The starting design is a nanobody that sits with all three CDR loops against a patch of strands and loops on its target, a type III secretion system SseB-like protein from Kribbella.

Target: MSEYLVAPMEEPDWVVSAEELAAALRERWPLARVGLGAVEGSSMLLEALIPLQPAPRELGVALSGTGQAVTLEPADLEAAAEFAVWFAGTLLPGRGIHLIEPGSMRSVEIVAGVSADEVRAGLT

Starting nanobody: QVQLVESGGGLVQAGGSLRLSCAASGFTISSGIWYWYRQAPGKEREWVAAILVVVGLIEYADSVKGRFTISRDNAKNTVYLQMNSLKPEDTAVYYCYVKGRGDYWGQGTQVTVSA

Predicted structure:
């Protein structure tokens, strides 16, 4: 319940730029704390913590070392679904990615034009 | 045509080991989420282990953590389930399943663990 993954199921031909993701995160969530390669000993290209409403909800974001997957922790499903739709539409338009719940390995494809509510329903 | 063929099942005593194989054709194991499921008589099919191959994410059901290991060999287009410290309650038909461009099931292989 507190962790989700945004990832492709097919070998991607793309890499998400950590710098572009950081800029997009700050634009979308001005209160986000974003670090680029910032944690010593971390293999992540980007880590962010986004305070959400209502407090004390938070969304943790980590871009993998390959630039091809994002871990969402801590996260609730509503936040994860909203992030996945925003992320796909903003950084990977027209690409095949999925929101995945690791504990159950259930998944939903993030198709063009999908709403966060539709994504959330696909995992509930 | 996609085919998943499981093998490696059999009869084994409690505490023993088996390695199941899922040989795939018509679908490369370099994509998708690959699962092992099992179904004991009179029970619903249950998830056992999974691998999301593109990112290397591996997850196990709590009942098998530390005893079972999922792995793959891309050159052989095969996914494996190494089962150690087997218990009678692990007795089931084990199925390989892939989710990706379509959903495909294998035919299953019987594992029987005697006391």

All structures and outcomes here are computed predictions, not laboratory measurements. Numbering runs sequentially along each chain rather than by an antibody scheme.

On one side of the site, nanobody I33, L52 and V54 gather around target M9, whose backbone hydrogen-bonds to that of nanobody G32. Nanobody R101 forms a salt bridge with target E10. On the other side, nanobody Y35, A50, L57 and E59 surround target M105, while nanobody K99 hydrogen-bonds to target S107.

Each step mutates the working design, the best nanobody so far.

## Step 1: Positions 33 and 58

Q: I33 rests on target M9, while I58 has no lasting contact. What do I33->W and I58->T do together?

A: The pair is computed to be unfavorable, so the starting design stays. The variant cannot be placed reliably on the target. Tryptophan may be too bulky, but either mutation could be responsible.

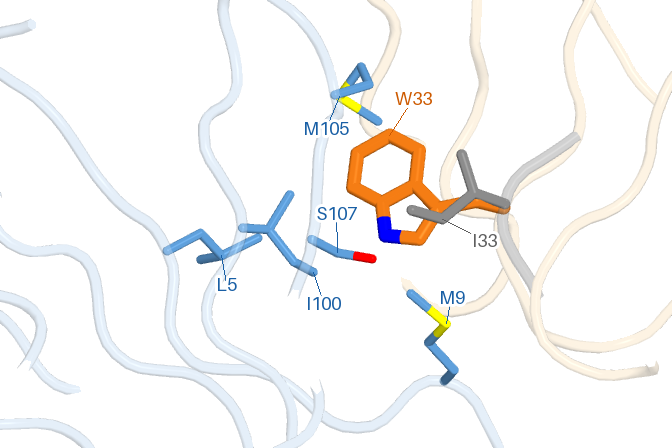
I33->W overlaid on the earlier pose near target M9 and I100, with the old side chain gray, the new one orange and target residues blue. Dashes in these pictures mark polar contacts in a single prediction; the text goes by what most predictions agree on, which may be fewer bonds.

## Step 2: Positions 52 and 100

Q: L52 lies against target M9, which G100 only grazes. How do L52->V and G100->Y fare?

A: They are predicted to improve binding greatly, and both enter the working design. Y100 covers target M9 and E10 and hydrogen-bonds to E10, while V52 meets target I100. Nanobody I33 shifts from target M9 to H98 and I100, nanobody V54 also leaves M9, and framework W47 reaches target M105. Tyrosine may fill empty space while the shorter valine lets its neighbors resettle, though their contributions cannot be separated.

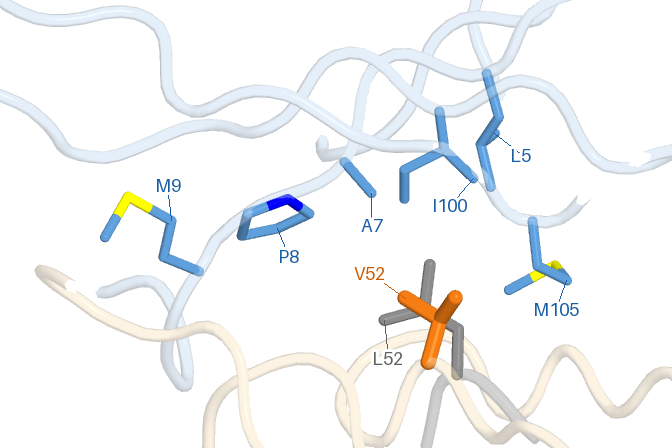
L52->V with target M9, I100 and M105.

## Step 3: Position 57

Q: L57 touches target P102. Does the isomer swap L57->I matter?

A: It is predicted to be strongly deleterious and is dropped. No dependable binding mode emerges. Isoleucine branches closer to the backbone, a shape that may fit poorly here.

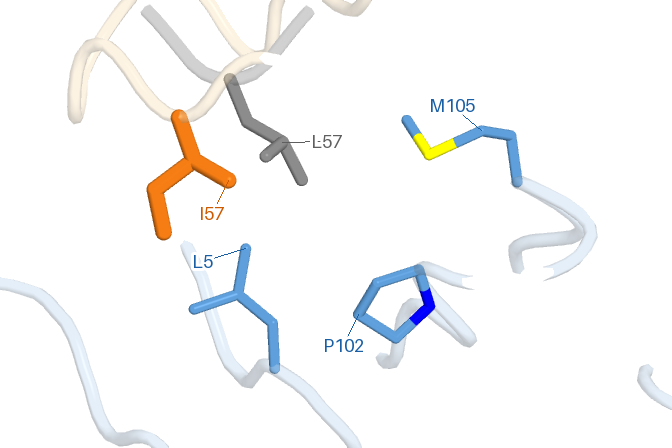
L57->I beside target P102 and M105.

## Step 4: Position 99

Q: K99 lies along target S107. What follows from K99->G?

A: The mutation is computed to be highly unfavorable, and K99 stays. The nanobody's placement becomes uncertain, perhaps because glycine removes packing surface and loosens CDR3.

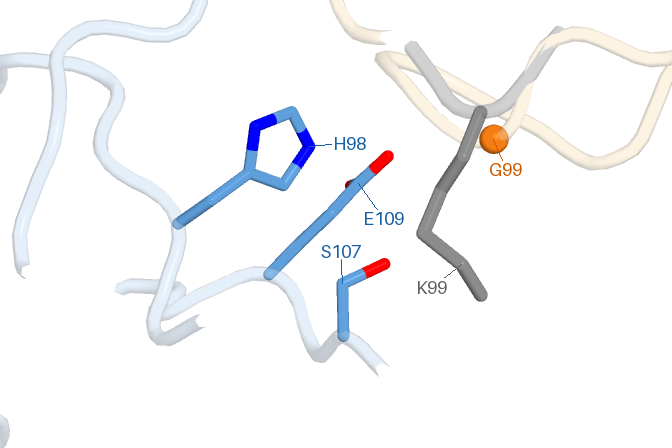
K99->G overlaid on the earlier pose near target S107 and E109.

## Step 5: Positions 52 and 100

Q: V52 contacts target I100, and nanobody Y100 engages target M9 and E10. What about V52->L with Y100->S?

A: Together they are predicted to impair binding severely, and neither is kept. No convincing complex forms in the model. Serine probably cannot match tyrosine's reach, though the restored leucine may contribute too.

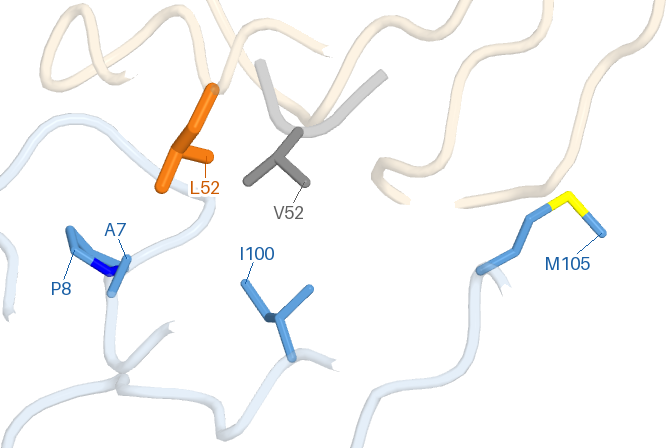
V52->L near target I100 and M105.

## Step 6: Position 59

Q: E59 leans on target M105. What does E59->N change?

A: It is predicted to be beneficial and joins the working design. N59 keeps that contact and hydrogen-bonds to the backbone of target P102, while nanobody K99 picks up target E109. The likely advantage is that an amide can donate a hydrogen bond to a backbone carbonyl, which a charged glutamate cannot.

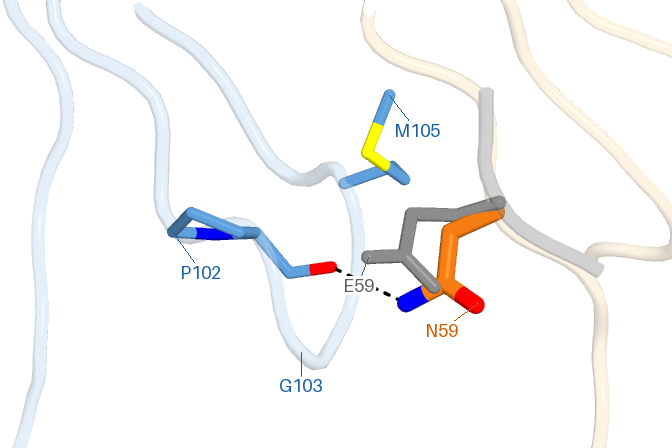
E59->N beside target P102, G103 and M105.

## Step 7: Positions 57 and 100

Q: L57 sits against target P102 and M105. Y100 covers target M9 and E10, hydrogen-bonds to E10 and has a backbone hydrogen bond to target E109. How do L57->F and Y100->F compare?

A: The pair is computed to be strongly unfavorable and is set aside. F57 adds target L5, and F100 retains its packing but loses the hydrogen bonds. The missing hydroxyl is a plausible cause, although the bulkier F57 may also cost something.

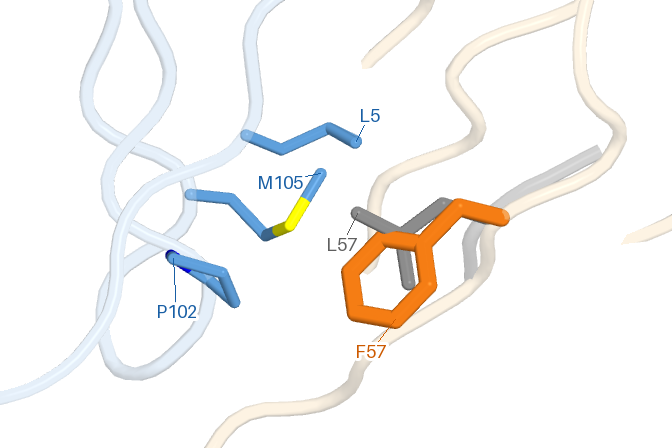
L57->F with target L5, P102 and M105.

## Step 8: Positions 30 and 59

Q: S30 has no consistent contact, while N59 bonds to the backbone of target P102. What comes of S30->N with N59->E?

A: The combination is predicted to impair binding and is not kept. N30 just brushes target E11, and E59 holds target M105 without the backbone bond. Given step 6, the return to glutamate is the likelier cause.

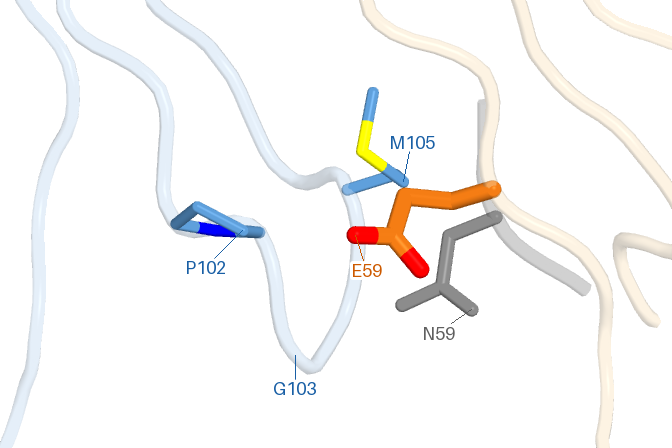
N59->E near target P102 and M105.

## Step 9: Positions 54 and 100

Q: V54 touches target P8, E10 and E11, and Y100 bonds to target E10 and E109. What do V54->A and Y100->F do?

A: They are predicted to be highly deleterious, leaving the working design unchanged. A54 no longer reaches E11, and F100 again lacks the hydrogen bonds. Nanobody V55 slides from target A7 to P8, and nanobody L57 leaves target P102 and M105. Both a shifted CDR2 and the lost hydroxyl may matter.

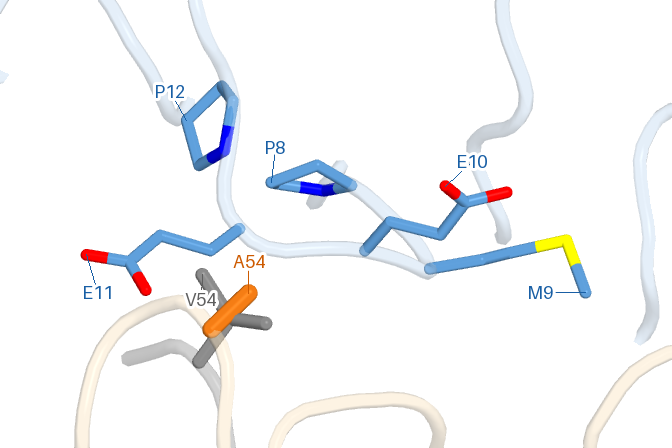
V54->A beside target P8, E10 and E11.

## Step 10: Positions 54 and 100

Q: With V54 and Y100 both lying against the target's P8 to E11 stretch, how do V54->P and Y100->S fare?

A: This pair is computed to be very unfavorable and is discarded. It yields no trustworthy pose. Proline could distort CDR2, and serine gives up the ring that covers target M9.

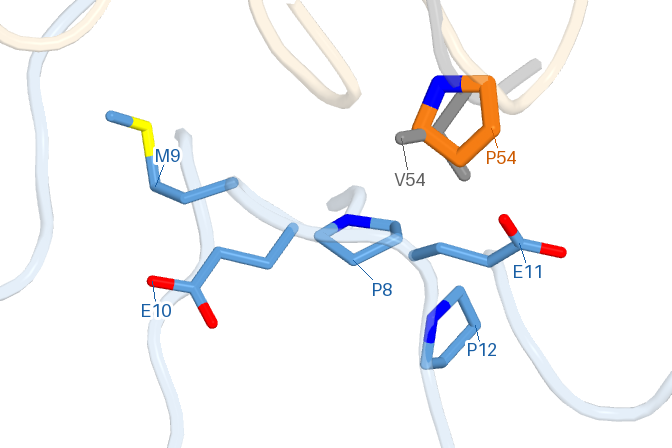
V54->P along target P8 to P12.

## Step 11: Position 35

Q: Y35 presses on target M105 and hydrogen-bonds to its backbone and to target S107. What is the effect of Y35->P?

A: It is predicted to impair binding sharply, so Y35 remains. The model finds no clear docking position. Proline has neither an aromatic ring nor a hydroxyl, and it may also disturb the nanobody's backbone.

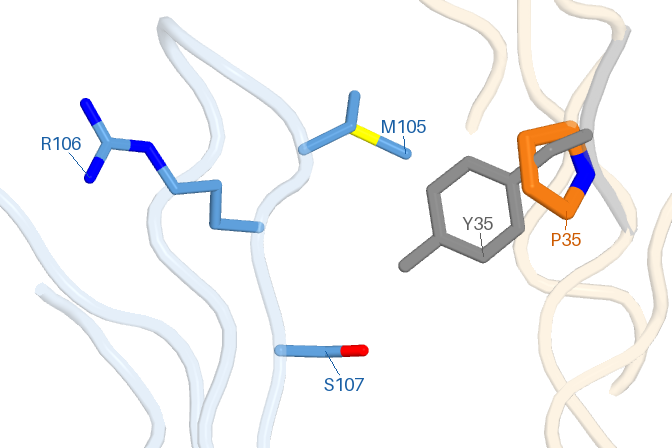
Y35->P overlaid on the earlier pose near target M105 and S107.

## Step 12: Position 100

Q: Y100 spans target M9, E10 and E109. What happens with Y100->M alone?

A: The mutation is predicted to be strongly deleterious and is dropped. M100 trades those contacts for a backbone hydrogen bond to target H98. Nanobody K99 gains a bond to the backbone of target S107, but it and R101 let go of target E109. Tyrosine's rigid ring and polar tip appear to position the surrounding CDR3 as well.

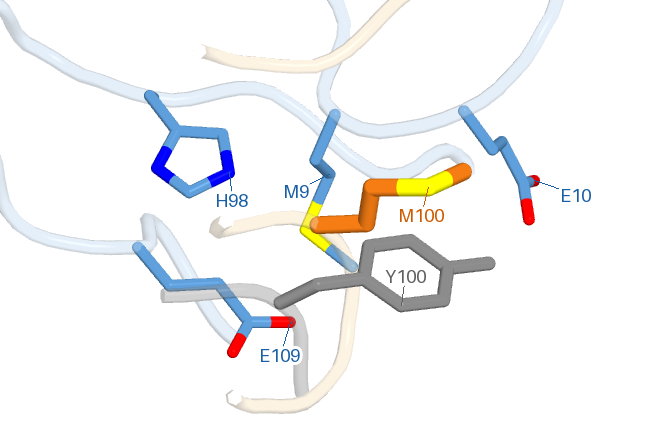
Y100->M with target M9, E10, H98 and E109.

## Step 13: Position 35

Q: Y35 engages target M105 and S107. How does the acidic swap Y35->E fare?

A: It is computed to be highly unfavorable and is not adopted. The interface is left unresolved. Glutamate probably offers too little nonpolar surface for the methionine, and it cannot donate a hydrogen bond to the target backbone.

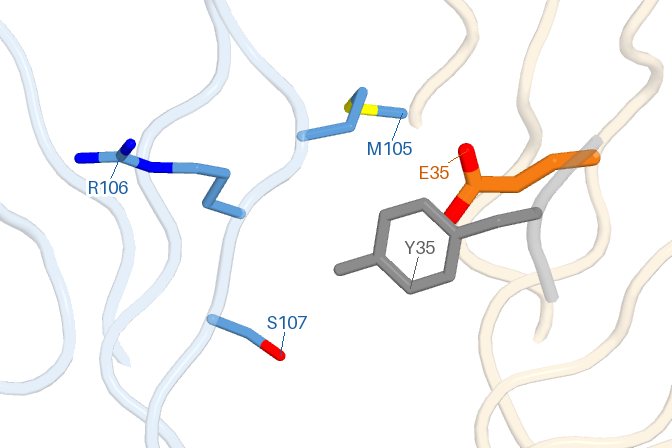
Y35->E beside target M105, R106 and S107.

## Step 14: Position 54

Q: V54 rests against target P8, E10 and E11. What does V54->T do?

A: It is predicted to improve binding and is carried forward. T54 still touches P8 and E10, and now hydrogen-bonds to the P8 backbone. Threonine is shaped like valine with a hydroxyl replacing one methyl, so it likely adds a polar contact at little cost in fit.

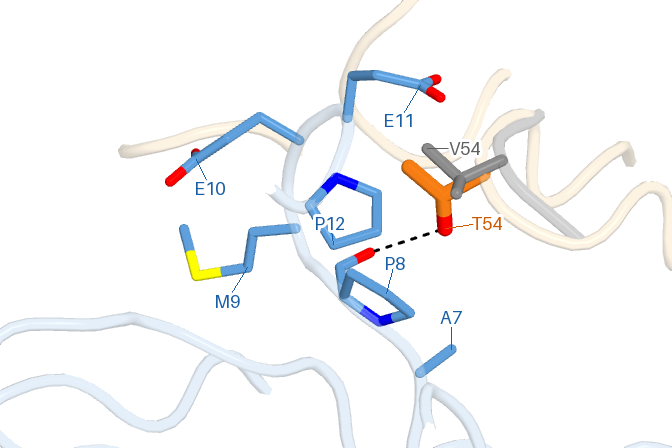
V54->T with target P8, E10 and E11.

## Step 15: Position 55

Q: V55 contacts target A7. What results from V55->K?

A: The change is computed to be unfavorable, and valine stays. K55 reaches target A69 instead of A7. A long, charged chain may suit this small nonpolar spot less well than a compact one.

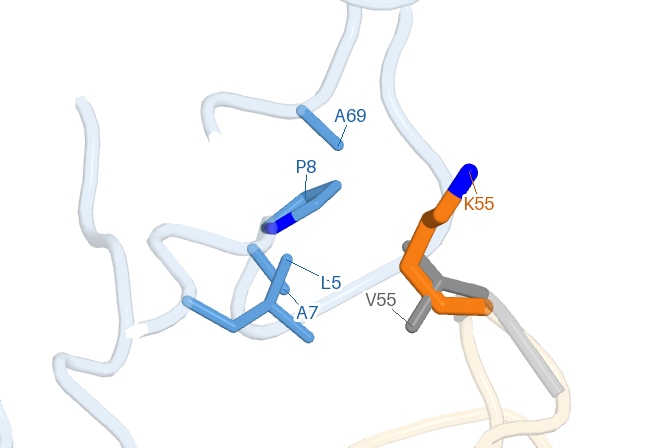
V55->K near target A7 and A69.

## Step 16: Positions 52 and 59

Q: V52 meets target I100, while N59 touches target M105 and bonds to the P102 backbone. What about V52->I with N59->K?

A: The pair is predicted to impair binding greatly and is rejected. I52 adds contact with target M105, nanobody L57 loses it, and K59 keeps it but lacks the backbone bond. Crowding around the methionine, the lost bond, or both could be responsible.

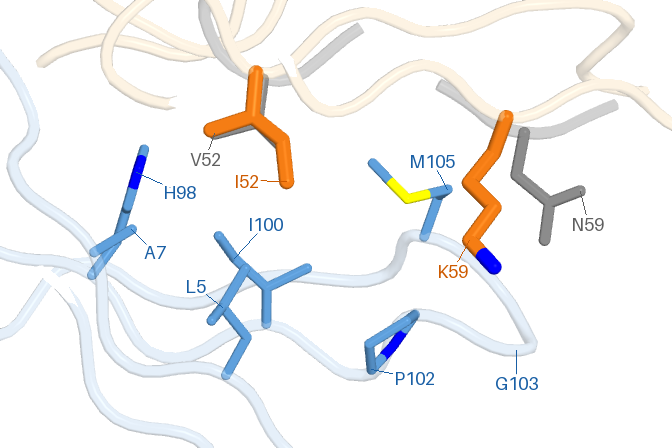
V52->I and N59->K with target I100, P102 and M105.

## Step 17: Position 99

Q: K99 stretches across target S107 and E109. How does K99->Y compare?

A: It is predicted to be severely deleterious, so lysine is retained. No reliable pose is found. Since glycine also fares badly, this spot may need a long, flexible chain, possibly with a positive charge near the target's glutamate.

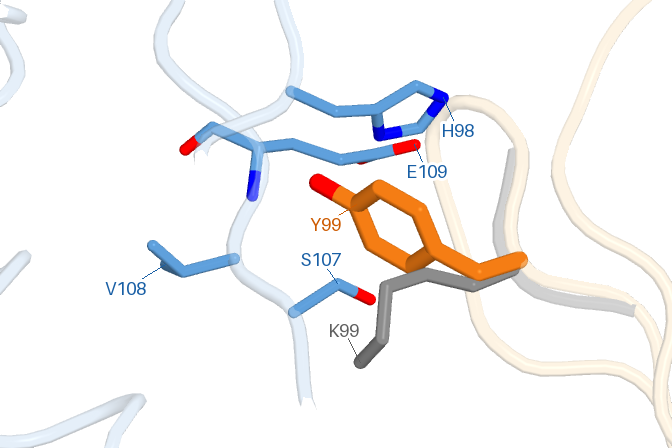
K99->Y overlaid on the earlier pose near target H98, S107 and E109.

## Step 18: Position 54

Q: T54 touches target P8 and E10 and bonds to the P8 backbone. What follows from T54->A?

A: The mutation is computed to be strongly unfavorable, and T54 stays. A54 touches the same residues without the hydrogen bond, and nanobody L57 comes off target P102. Threonine's hydroxyl and branched shape may help seat the whole loop.

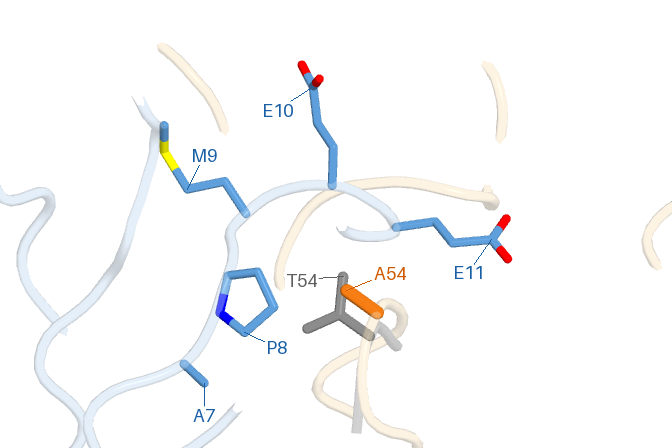
T54->A beside target P8 and E10.

## Step 19: Position 57

Q: L57 lies on target P102 and M105. What does L57->I do now that the nanobody carries T54 and N59?

A: It is predicted to impair binding and is dropped, though the setback is smaller than in step 3. I57 turns to target L5. Nanobody Y35 loses its bond to target S107, and framework W47 leaves target S104. New contacts, including a salt bridge from nanobody R101 to target E109, apparently do not compensate. Leucine's shape seems better matched to this target loop.

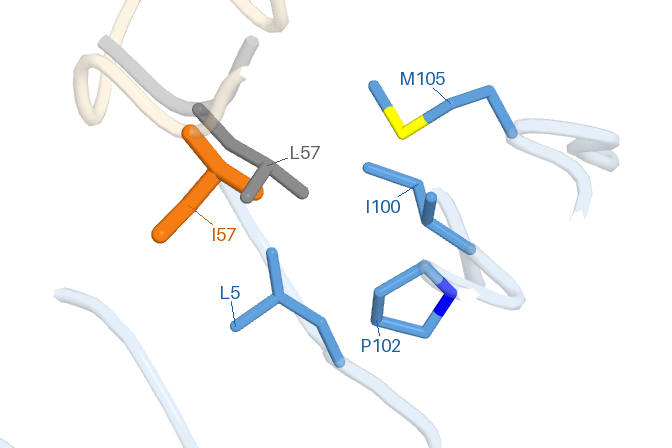
L57->I with target L5, P102 and M105.

## What this target wants

The best design overall carries L52->V, V54->T, E59->N and G100->Y. It is predicted to bind far better than the starting nanobody, with a confidently modelled interface.

Final nanobody: QVQLVESGGGLVQAGGSLRLSCAASGFTISSGIWYWYRQAPGKEREWVAAIVVTVGLINYADSVKGRFTISRDNAKNTVYLQMNSLKPEDTAVYYCYVKYRGDYWGQGTQVTVSA

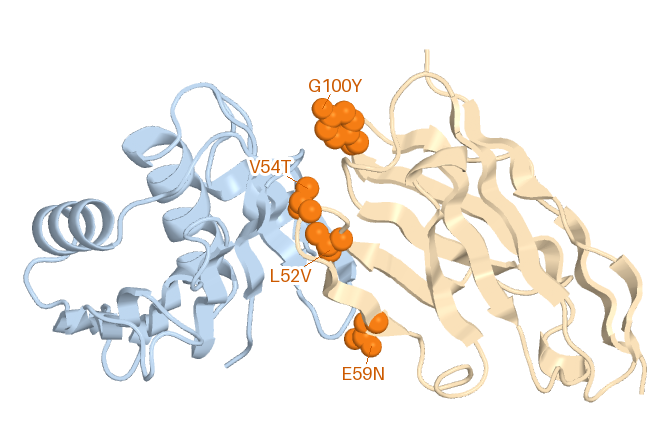
The final complex, with the target pale blue, the nanobody pale orange and side chains that differ from the start as orange spheres.

At target M9 and E10, the predictions favor an aromatic ring with a hydrogen-bonding tip. Nanobody Y100 supplies both, supported by the G32 backbone bond and the R101 salt bridge. Next to it, the long, flexible K99 suits target S107 and E109.

Around target M105, they favor tyrosine at nanobody position 35 and leucine at 57, backed by W47 and A50. Modest aliphatic side chains cover the remaining nonpolar surface, with nanobody I33 and V52 on target I100 and nanobody V55 on target A7. Where target backbone is available, at P8 and P102, short polar side chains such as the nanobody's T54 and N59 are preferred.

The predictions argue against replacing the nanobody's tyrosines at 35 and 100, putting glycine or tyrosine at 99, shrinking 54 to alanine, changing the branching at 57, or placing charge at 55 or 59. Extra bulk at 33, 52 and 57 also looks unhelpful, though it appears only in paired mutations. Overall, they favor snug nonpolar packing around the target's M9 and M105, bordered by hydrogen bonds to its backbone.